Designing a minibinder for a streptococcal cyclophilin-like domain

Our starting design is a helical minibinder of 89 residues, lying across the strands and loops of its target, a cyclophilin-like domain-containing protein from Streptococcus. All structures and binding effects here are computed predictions, not measurements.

Target sequence: MAEQTISKITIQIGREQFRVSLEDNQATRELVALLKEATVTVDVSDYDGFEKVGSLGSPLTSSDQKMATQNGDIVLYNSRQLVLFYGSNTWSYTKIGSVTDKEGWKQALERAGDSLTVSLIL

Starting binder: NEELENAIRMAGHLYFVAKDFVKDGPEELKERYEKAINKDLPLLVRAKLSLEFVKYIEENYPEVVEEDENSRRSFAEIKKILEEYIASQ

Predicted complex (target, then binder):
């Protein structure tokens, strides 16, 4: 009945929390459904010095489009990979959303080094 | 060539997808990955190693490629760019 579309989630990195404005697509609807059941924890690894990459553990329905990513973009790659950008790349992704506090986001990911655990929270 | 650099980079990215499926022999997957992302190598060598890595993943982890049409398209695009560059040399 009240099918309010959830348009924001939180990503927690250590003690810092980042609000994410969600894209409206099938992948984000599926992600929200997962988050209604439990917090999702993702172990991410640095790749090439401008993104962190980790598996969601299960696939989401993708709708890839070519895009030029920027700091703060969060995308889905190959149905399972959550990609947290703090630099840029041009490729086909499904956009999940973007972080509001881009400066804090970049600093947090740069400080994290090669690996970290992030939590996705409704 | 930005398109080629992106294709090489995205070939290496497949490591993170494939490693979720490894039950035996994670060392070979990691070794092939590390060779493919080695920026100290000449560009043609990097392109060839990246193509070998993509093909290795297709052969050994076909479920990654076959998950959906978008995954199949991504693999095909990476291979096409790499193959065209290698053939042009």
């Amino acid at each position: 009945m009240a099918e309010q579309t959830i348009s924001k989630i939180t990503i927690q990195i250590g003690r810092e929390q980042f609000r994410v404005s969600l894209e409206d697509n099938q992948a984000t609807r599926e992600l929200v459904a997962l988050l209604k059941e439990a917090t999702v924890t993702v172990d991410v690894s640095d790749y090439d010095g401008f993104e962190k990459v980790g598996s969601l553990g299960s696939p989401l329905t993708s709708s890839d489009q070519k895009m030029a990513t920027q700091n703060g973009d969060i995308v889905l790659y190959n149905s399972r990979q959550l990609v947290l950008f703090y630099g840029s790349n041009t490729w086909s992704y499904t956009k999940i959303g973007s972080v509001t506090d881009k400066e804090g986001w970049k600093q947090a990911l740069e400080r994290a080094g090669d690996s970290l655990t992030v939590s996705l929270i409704l | 060539n930005e398109e080629l650099e992106n294709a090489i980079r995205m070939a290496g990215h497949l490591y993170f997808v494939a490693k979720d499926f490894v039950k035996d022999g994670p060392e070979e997957l990691k070794e092939r990955y590390e060779k493919a992302i080695n920026k100290d190598l000449p560009l043609l060598v990097r392109a060839k190693l990246s193509l070998e890595f993509v093909k290795y993943i297709e052969e050994n982890y076909p479920e990654v490629v076959e998950e959906d049409e978008n995954s199949r398209r991504s693999f095909a695009e990476i291979k096409k760019i790499l193959e065209e560059y290698i053939a042009s040399q």

The binder's first helix supplies much of the interface: Arg9, His13 and Phe16 gather around the target's Tyr47, while Met10 sits among the target's Tyr77, Trp91 and Tyr93. From the fifth helix, Glu77, Ile78 and Ile81 also lean on that tryptophan. Salt bridges join binder Arg9 and Lys39 to target Asp48, and binder Glu67 to target Arg80. Each trial is compared with the parent, the best design so far.

Is M10R harmful or helpful? Very harmful, the prediction says. Arginine still touches the target's Tyr77 and Trp91, hydrogen bonds to Tyr93 and adds a salt bridge to Glu51. Those bonds probably cannot repay the cost of drawing a charged group out of water into this aromatic patch.

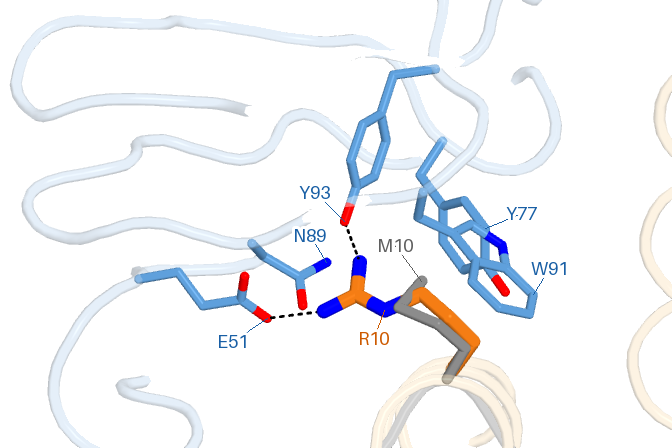
M10R near target Glu51, Tyr77, Trp91 and Tyr93, with the old side chain gray, the new one orange and target residues blue. Dashes in these pictures mark polar contacts in a single prediction; the description keeps to bonds found in a majority of the models.

Does H13N hurt binding? No, predicted binding is essentially unchanged. The smaller asparagine preserves the hydrogen bonds to target Tyr47 and Glu51 but no longer reaches Val53 or Tyr77, so the histidine ring seems dispensable. We keep the parent, as we do whenever a change brings no gain.

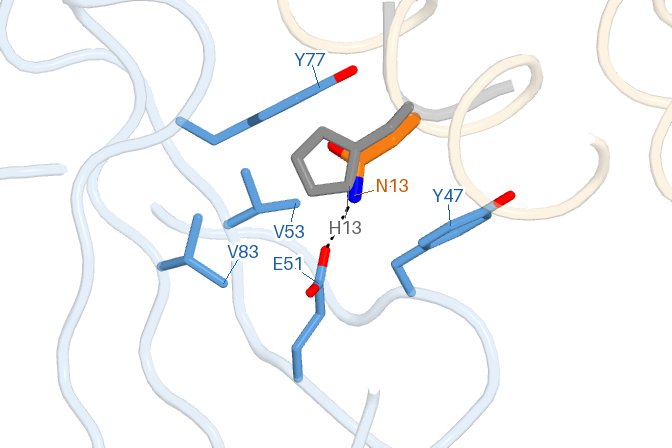
H13N beside target Tyr47, Glu51, Val53 and Tyr77.

How would you rate F16M: helps, hurts, or neutral? Neutral, as modelled. Methionine retains contact with target Tyr47 and Val53, but gives up Ser45 and a backbone hydrogen bond to Gln81. A new hydrogen bond from binder Lys19 to target Ser45 may compensate.

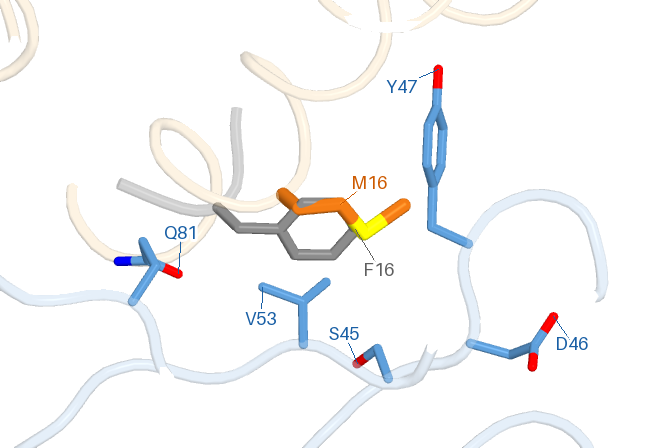
F16M with target Ser45, Tyr47, Val53 and Gln81.

Does M10L reduce binding to the target? No, computed binding holds. Leucine loses the target's Tyr93 but stays against Tyr77 and Trp91, apparently an adequate nonpolar substitute. Elsewhere the first helix trades some contacts with target Tyr47 for new ones with Asn89 and Arg80.

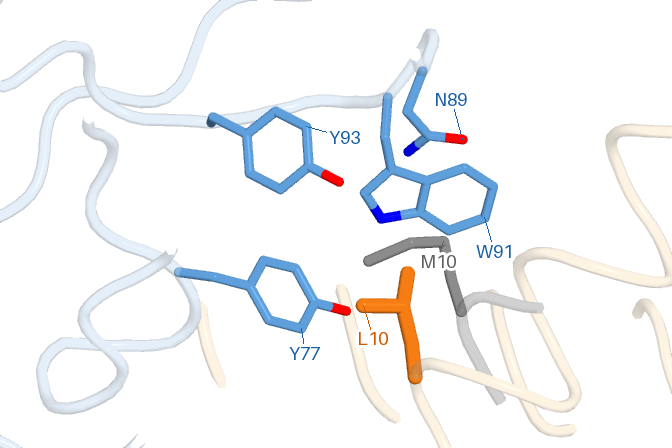
M10L among target Tyr77, Trp91 and Tyr93.

Could you tell me whether D20V tends to improve or spoil binding? It is predicted to do neither. This first-helix position exchanges a hydrogen bond to target Ser55 for contact with Arg80, which suggests that the bond is replaceable.

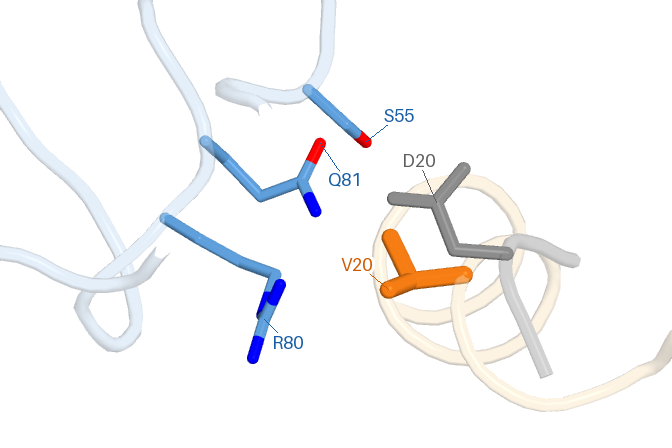
D20V near target Ser55, Arg80 and Gln81.

What does E77M do to the strength of the complex? Nothing notable in the model. Glutamate and methionine both rest against target Trp91, perhaps because the carbon stem they share is all this contact needs.

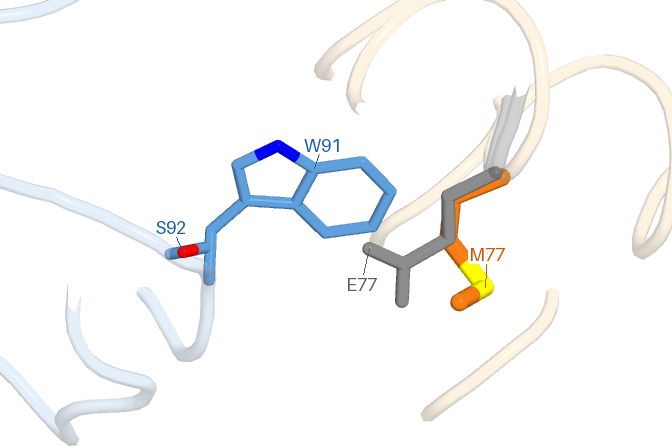
E77M beside target Trp91 and Ser92.

Are F16H and S74W together harmful or helpful? Severely harmful, by prediction. In the parent, Phe16 covers target Ser45, Tyr47 and Val53, and Ser74, on the fifth helix, hydrogen bonds to target Tyr77. The variant cannot be placed reliably, so we have no new contacts to read. The more polar histidine, the bulky tryptophan or both could be responsible.

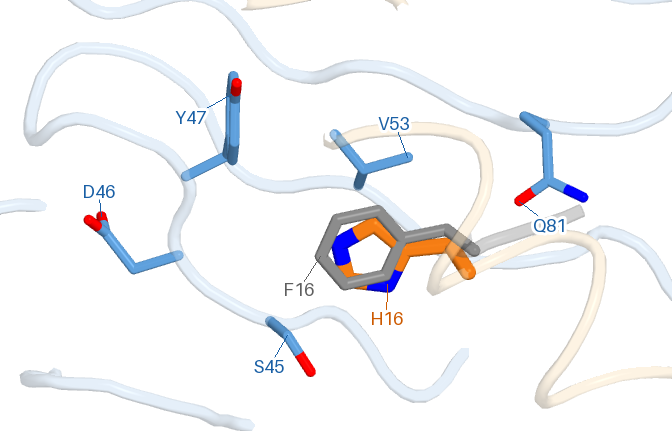
F16H with target Ser45, Tyr47, Val53 and Gln81.

Does combining N6S with H13L hurt binding? No, it is predicted to help, and this design becomes the parent. Ser6, early in the first helix, keeps asparagine's contacts with target Trp91 and the Thr90 backbone, and adds a hydrogen bond to Asn89. Leu13 loses the bond to target Glu51 but remains against Tyr47, Val53 and Tyr77, a surface that plausibly suits a nonpolar side chain. Binder Ala7 now meets target Trp91, and binder Val64 and Ser71 hydrogen bond to target Asn78. We cannot credit either change alone.

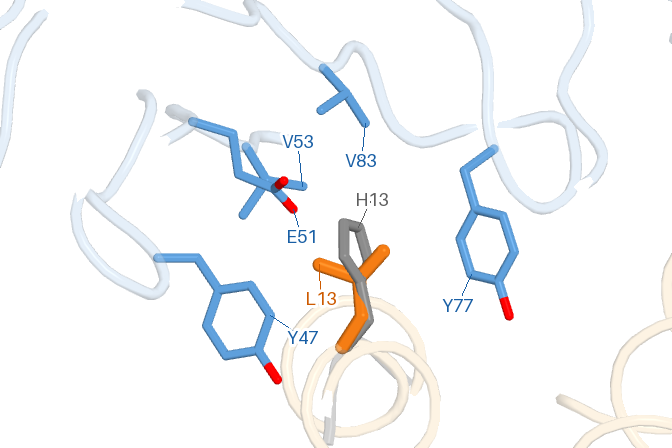
H13L beside target Tyr47, Glu51, Val53 and Tyr77.

What is your rating for V17L: helps, hurts, or neutral? It hurts predicted binding. On the first helix, valine fits against target Tyr77, Asn78 and Gln81; leucine exchanges Tyr77 for Arg80. Hydrogen bonds from binder Ser6, Asp20 and Val64 disappear, though Leu13 gains one to target Gln81. The longer side chain may nudge the helix out of place.

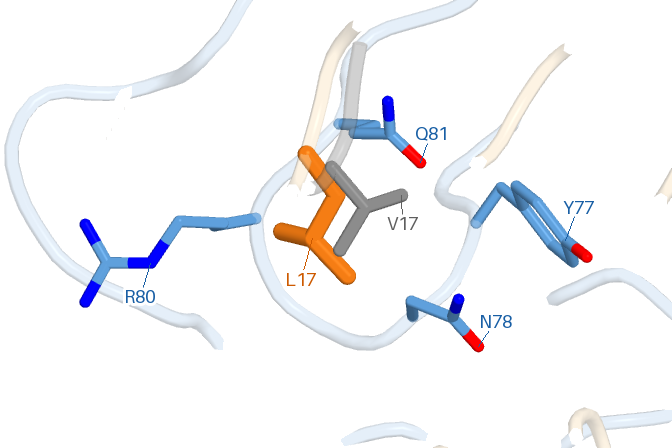
V17L among target Tyr77, Asn78, Arg80 and Gln81.

Do D20E and E67D together reduce binding? No, it holds in the model. Glu20 keeps aspartate's hydrogen bonds to target Ser55 and Gln81. On the fourth helix, the shorter Asp67 loses the salt bridge to target Arg80 and finds no lasting partner. That bridge seems expendable, unless Glu20 offsets its loss.

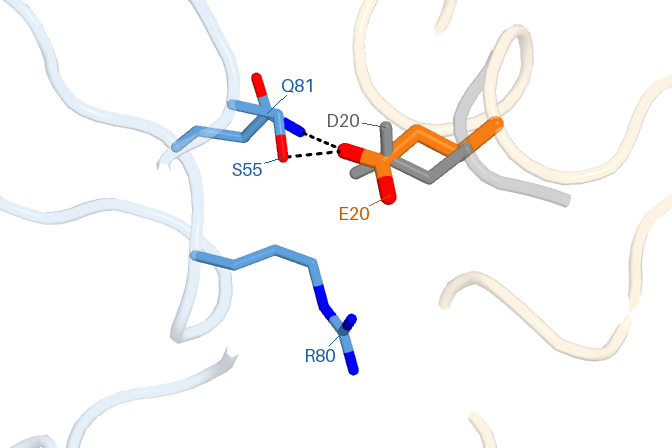
D20E near target Ser55, Arg80 and Gln81.

Would you say S74D tends to improve or spoil binding? It improves predicted binding, and we carry it forward. Like serine, aspartate hydrogen bonds to target Tyr77 and Trp91, but it also lies against both rings, and binder Leu14 now reaches target Tyr77. A carboxylate accepts hydrogen bonds well from a tyrosine hydroxyl and a tryptophan NH, which may explain the gain.

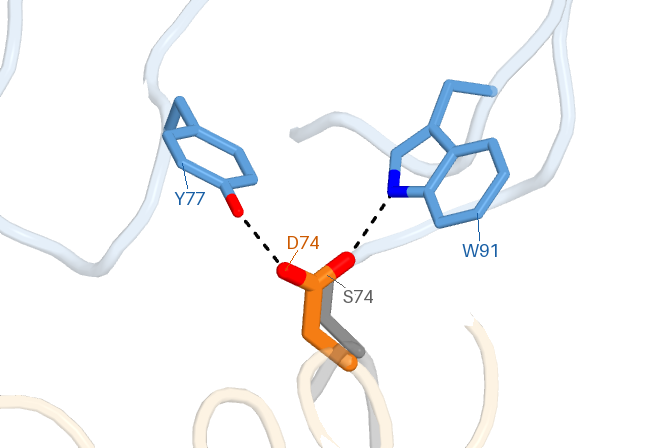
S74D with target Tyr77 and Trp91.

What does D20N do to the strength of the complex? Nothing notable is predicted. Asparagine only grazes target Ser55 and Gln81, where aspartate made hydrogen bonds, and binder Asn70 loses its bond to target Ser62. Again, position 20 looks tolerant.

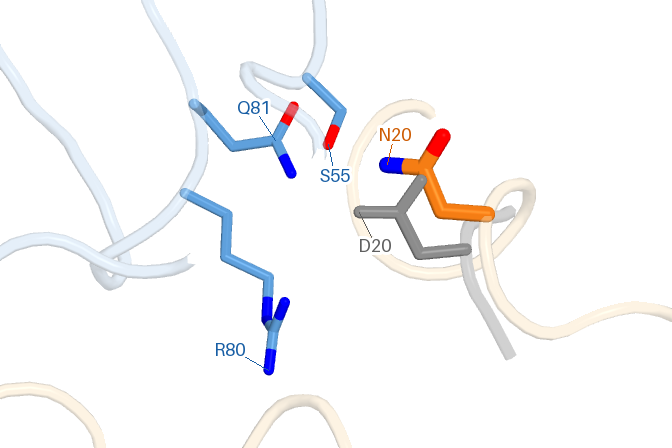
D20N beside target Ser55, Arg80 and Gln81.

Is M10F harmful or helpful? Very harmful, as computed. Phenylalanine touches the same three target aromatics as methionine, but binder Ser6, Arg9 and Leu13 lose interactions with target Trp91, Asp48 and Tyr47, respectively. The fifth helix gains salt bridges, yet its Asp74 approaches the like-charged target Asp64. A rigid ring probably fits here only by displacing the binder.

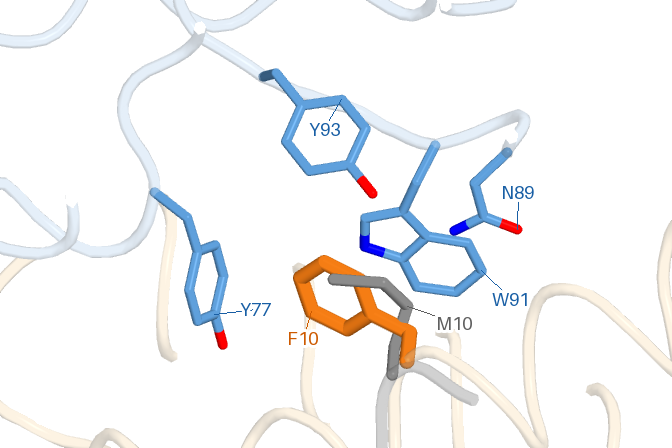
M10F among target Tyr77, Trp91 and Tyr93.

Do G12N and L14F together hurt binding? Yes, the model says they do. On the first helix, position 12 still just brushes target Tyr47 and position 14 still meets Tyr77, so their own contacts explain little. Elsewhere the binder gains bonds to target Asp64 but loses contacts with Trp91, Tyr77 and Arg80. Either larger side chain might cause that shift.

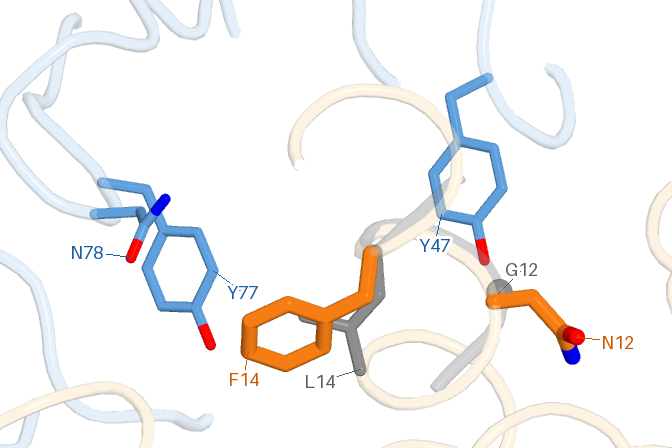
L14F and G12N with target Tyr47, Tyr77 and Asn78.

How do you rate N70D: helps, hurts, or neutral? It helps predicted binding and joins the parent. This fifth-helix residue keeps its hydrogen bond to target Ser62 and its contact with Asp64, and adds a hydrogen bond to the Asp64 backbone. That bond seemingly outweighs bringing two negative charges close together.

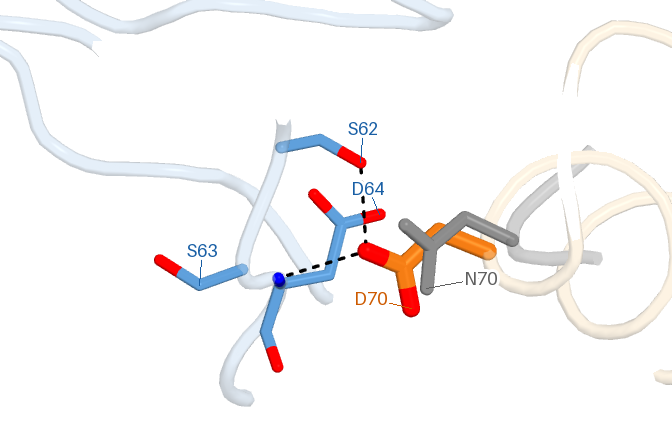
N70D beside target Ser62, Ser63 and Asp64.

Do S6D and D74E together reduce binding? Yes, predicted binding falls sharply. Asp6 still touches target Trp91 but loses serine's hydrogen bonds to Asn89 and Thr90, while Glu74 preserves aspartate's bonds to target Tyr77 and Trp91. Binder Ala7 and Asp68 also lose contacts, although Arg9 gains a salt bridge to target Glu51. Position 6 is the more visible suspect, but the extra length at 74 could matter too.

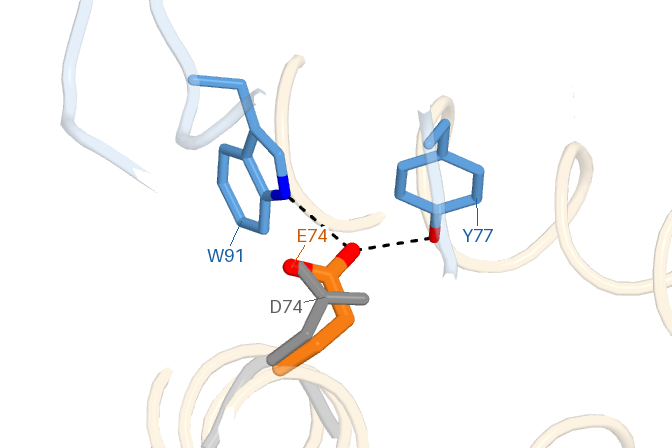
D74E with target Tyr77 and Trp91.

The best design therefore carries N6S, H13L, N70D and S74D. It is predicted to bind far better than the starting design, with a confidently modelled interface.

Final binder: NEELESAIRMAGLLYFVAKDFVKDGPEELKERYEKAINKDLPLLVRAKLSLEFVKYIEENYPEVVEEDEDSRRDFAEIKKILEEYIASQ

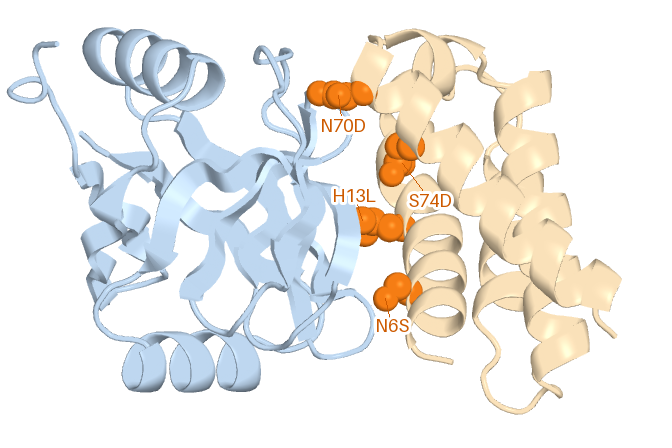
The final complex, with the target pale blue, the binder pale orange and side chains that differ from the start as orange spheres.

So what does this target want? The predictions favor a snug, largely nonpolar cover over its Tyr47, Val53, Tyr77 and Trp91. On the binder, that means methionine or leucine at 10, phenylalanine or methionine at 16, valine at 17, and leucine at 13 together with serine at 6. Binder Arg9, Tyr33, Ile78 and Ile81 also cover the target's aromatics, though no trial varies them.

Around that core, the predictions favor short hydrogen-bonding side chains: Ser6 facing target Asn89 and Thr90, Asp74 facing target Tyr77 and Trp91, and Asp70 facing target Ser62 and the Asp64 backbone. Binder positions 20, 67 and 77 tolerate the changes tried. The predictions argue against arginine or phenylalanine at 10, leucine at 17, and the pairs F16H with S74W, G12N with L14F, and S6D with D74E. Each of these enlarges at least one side chain, which suggests that this surface leaves little room for added bulk.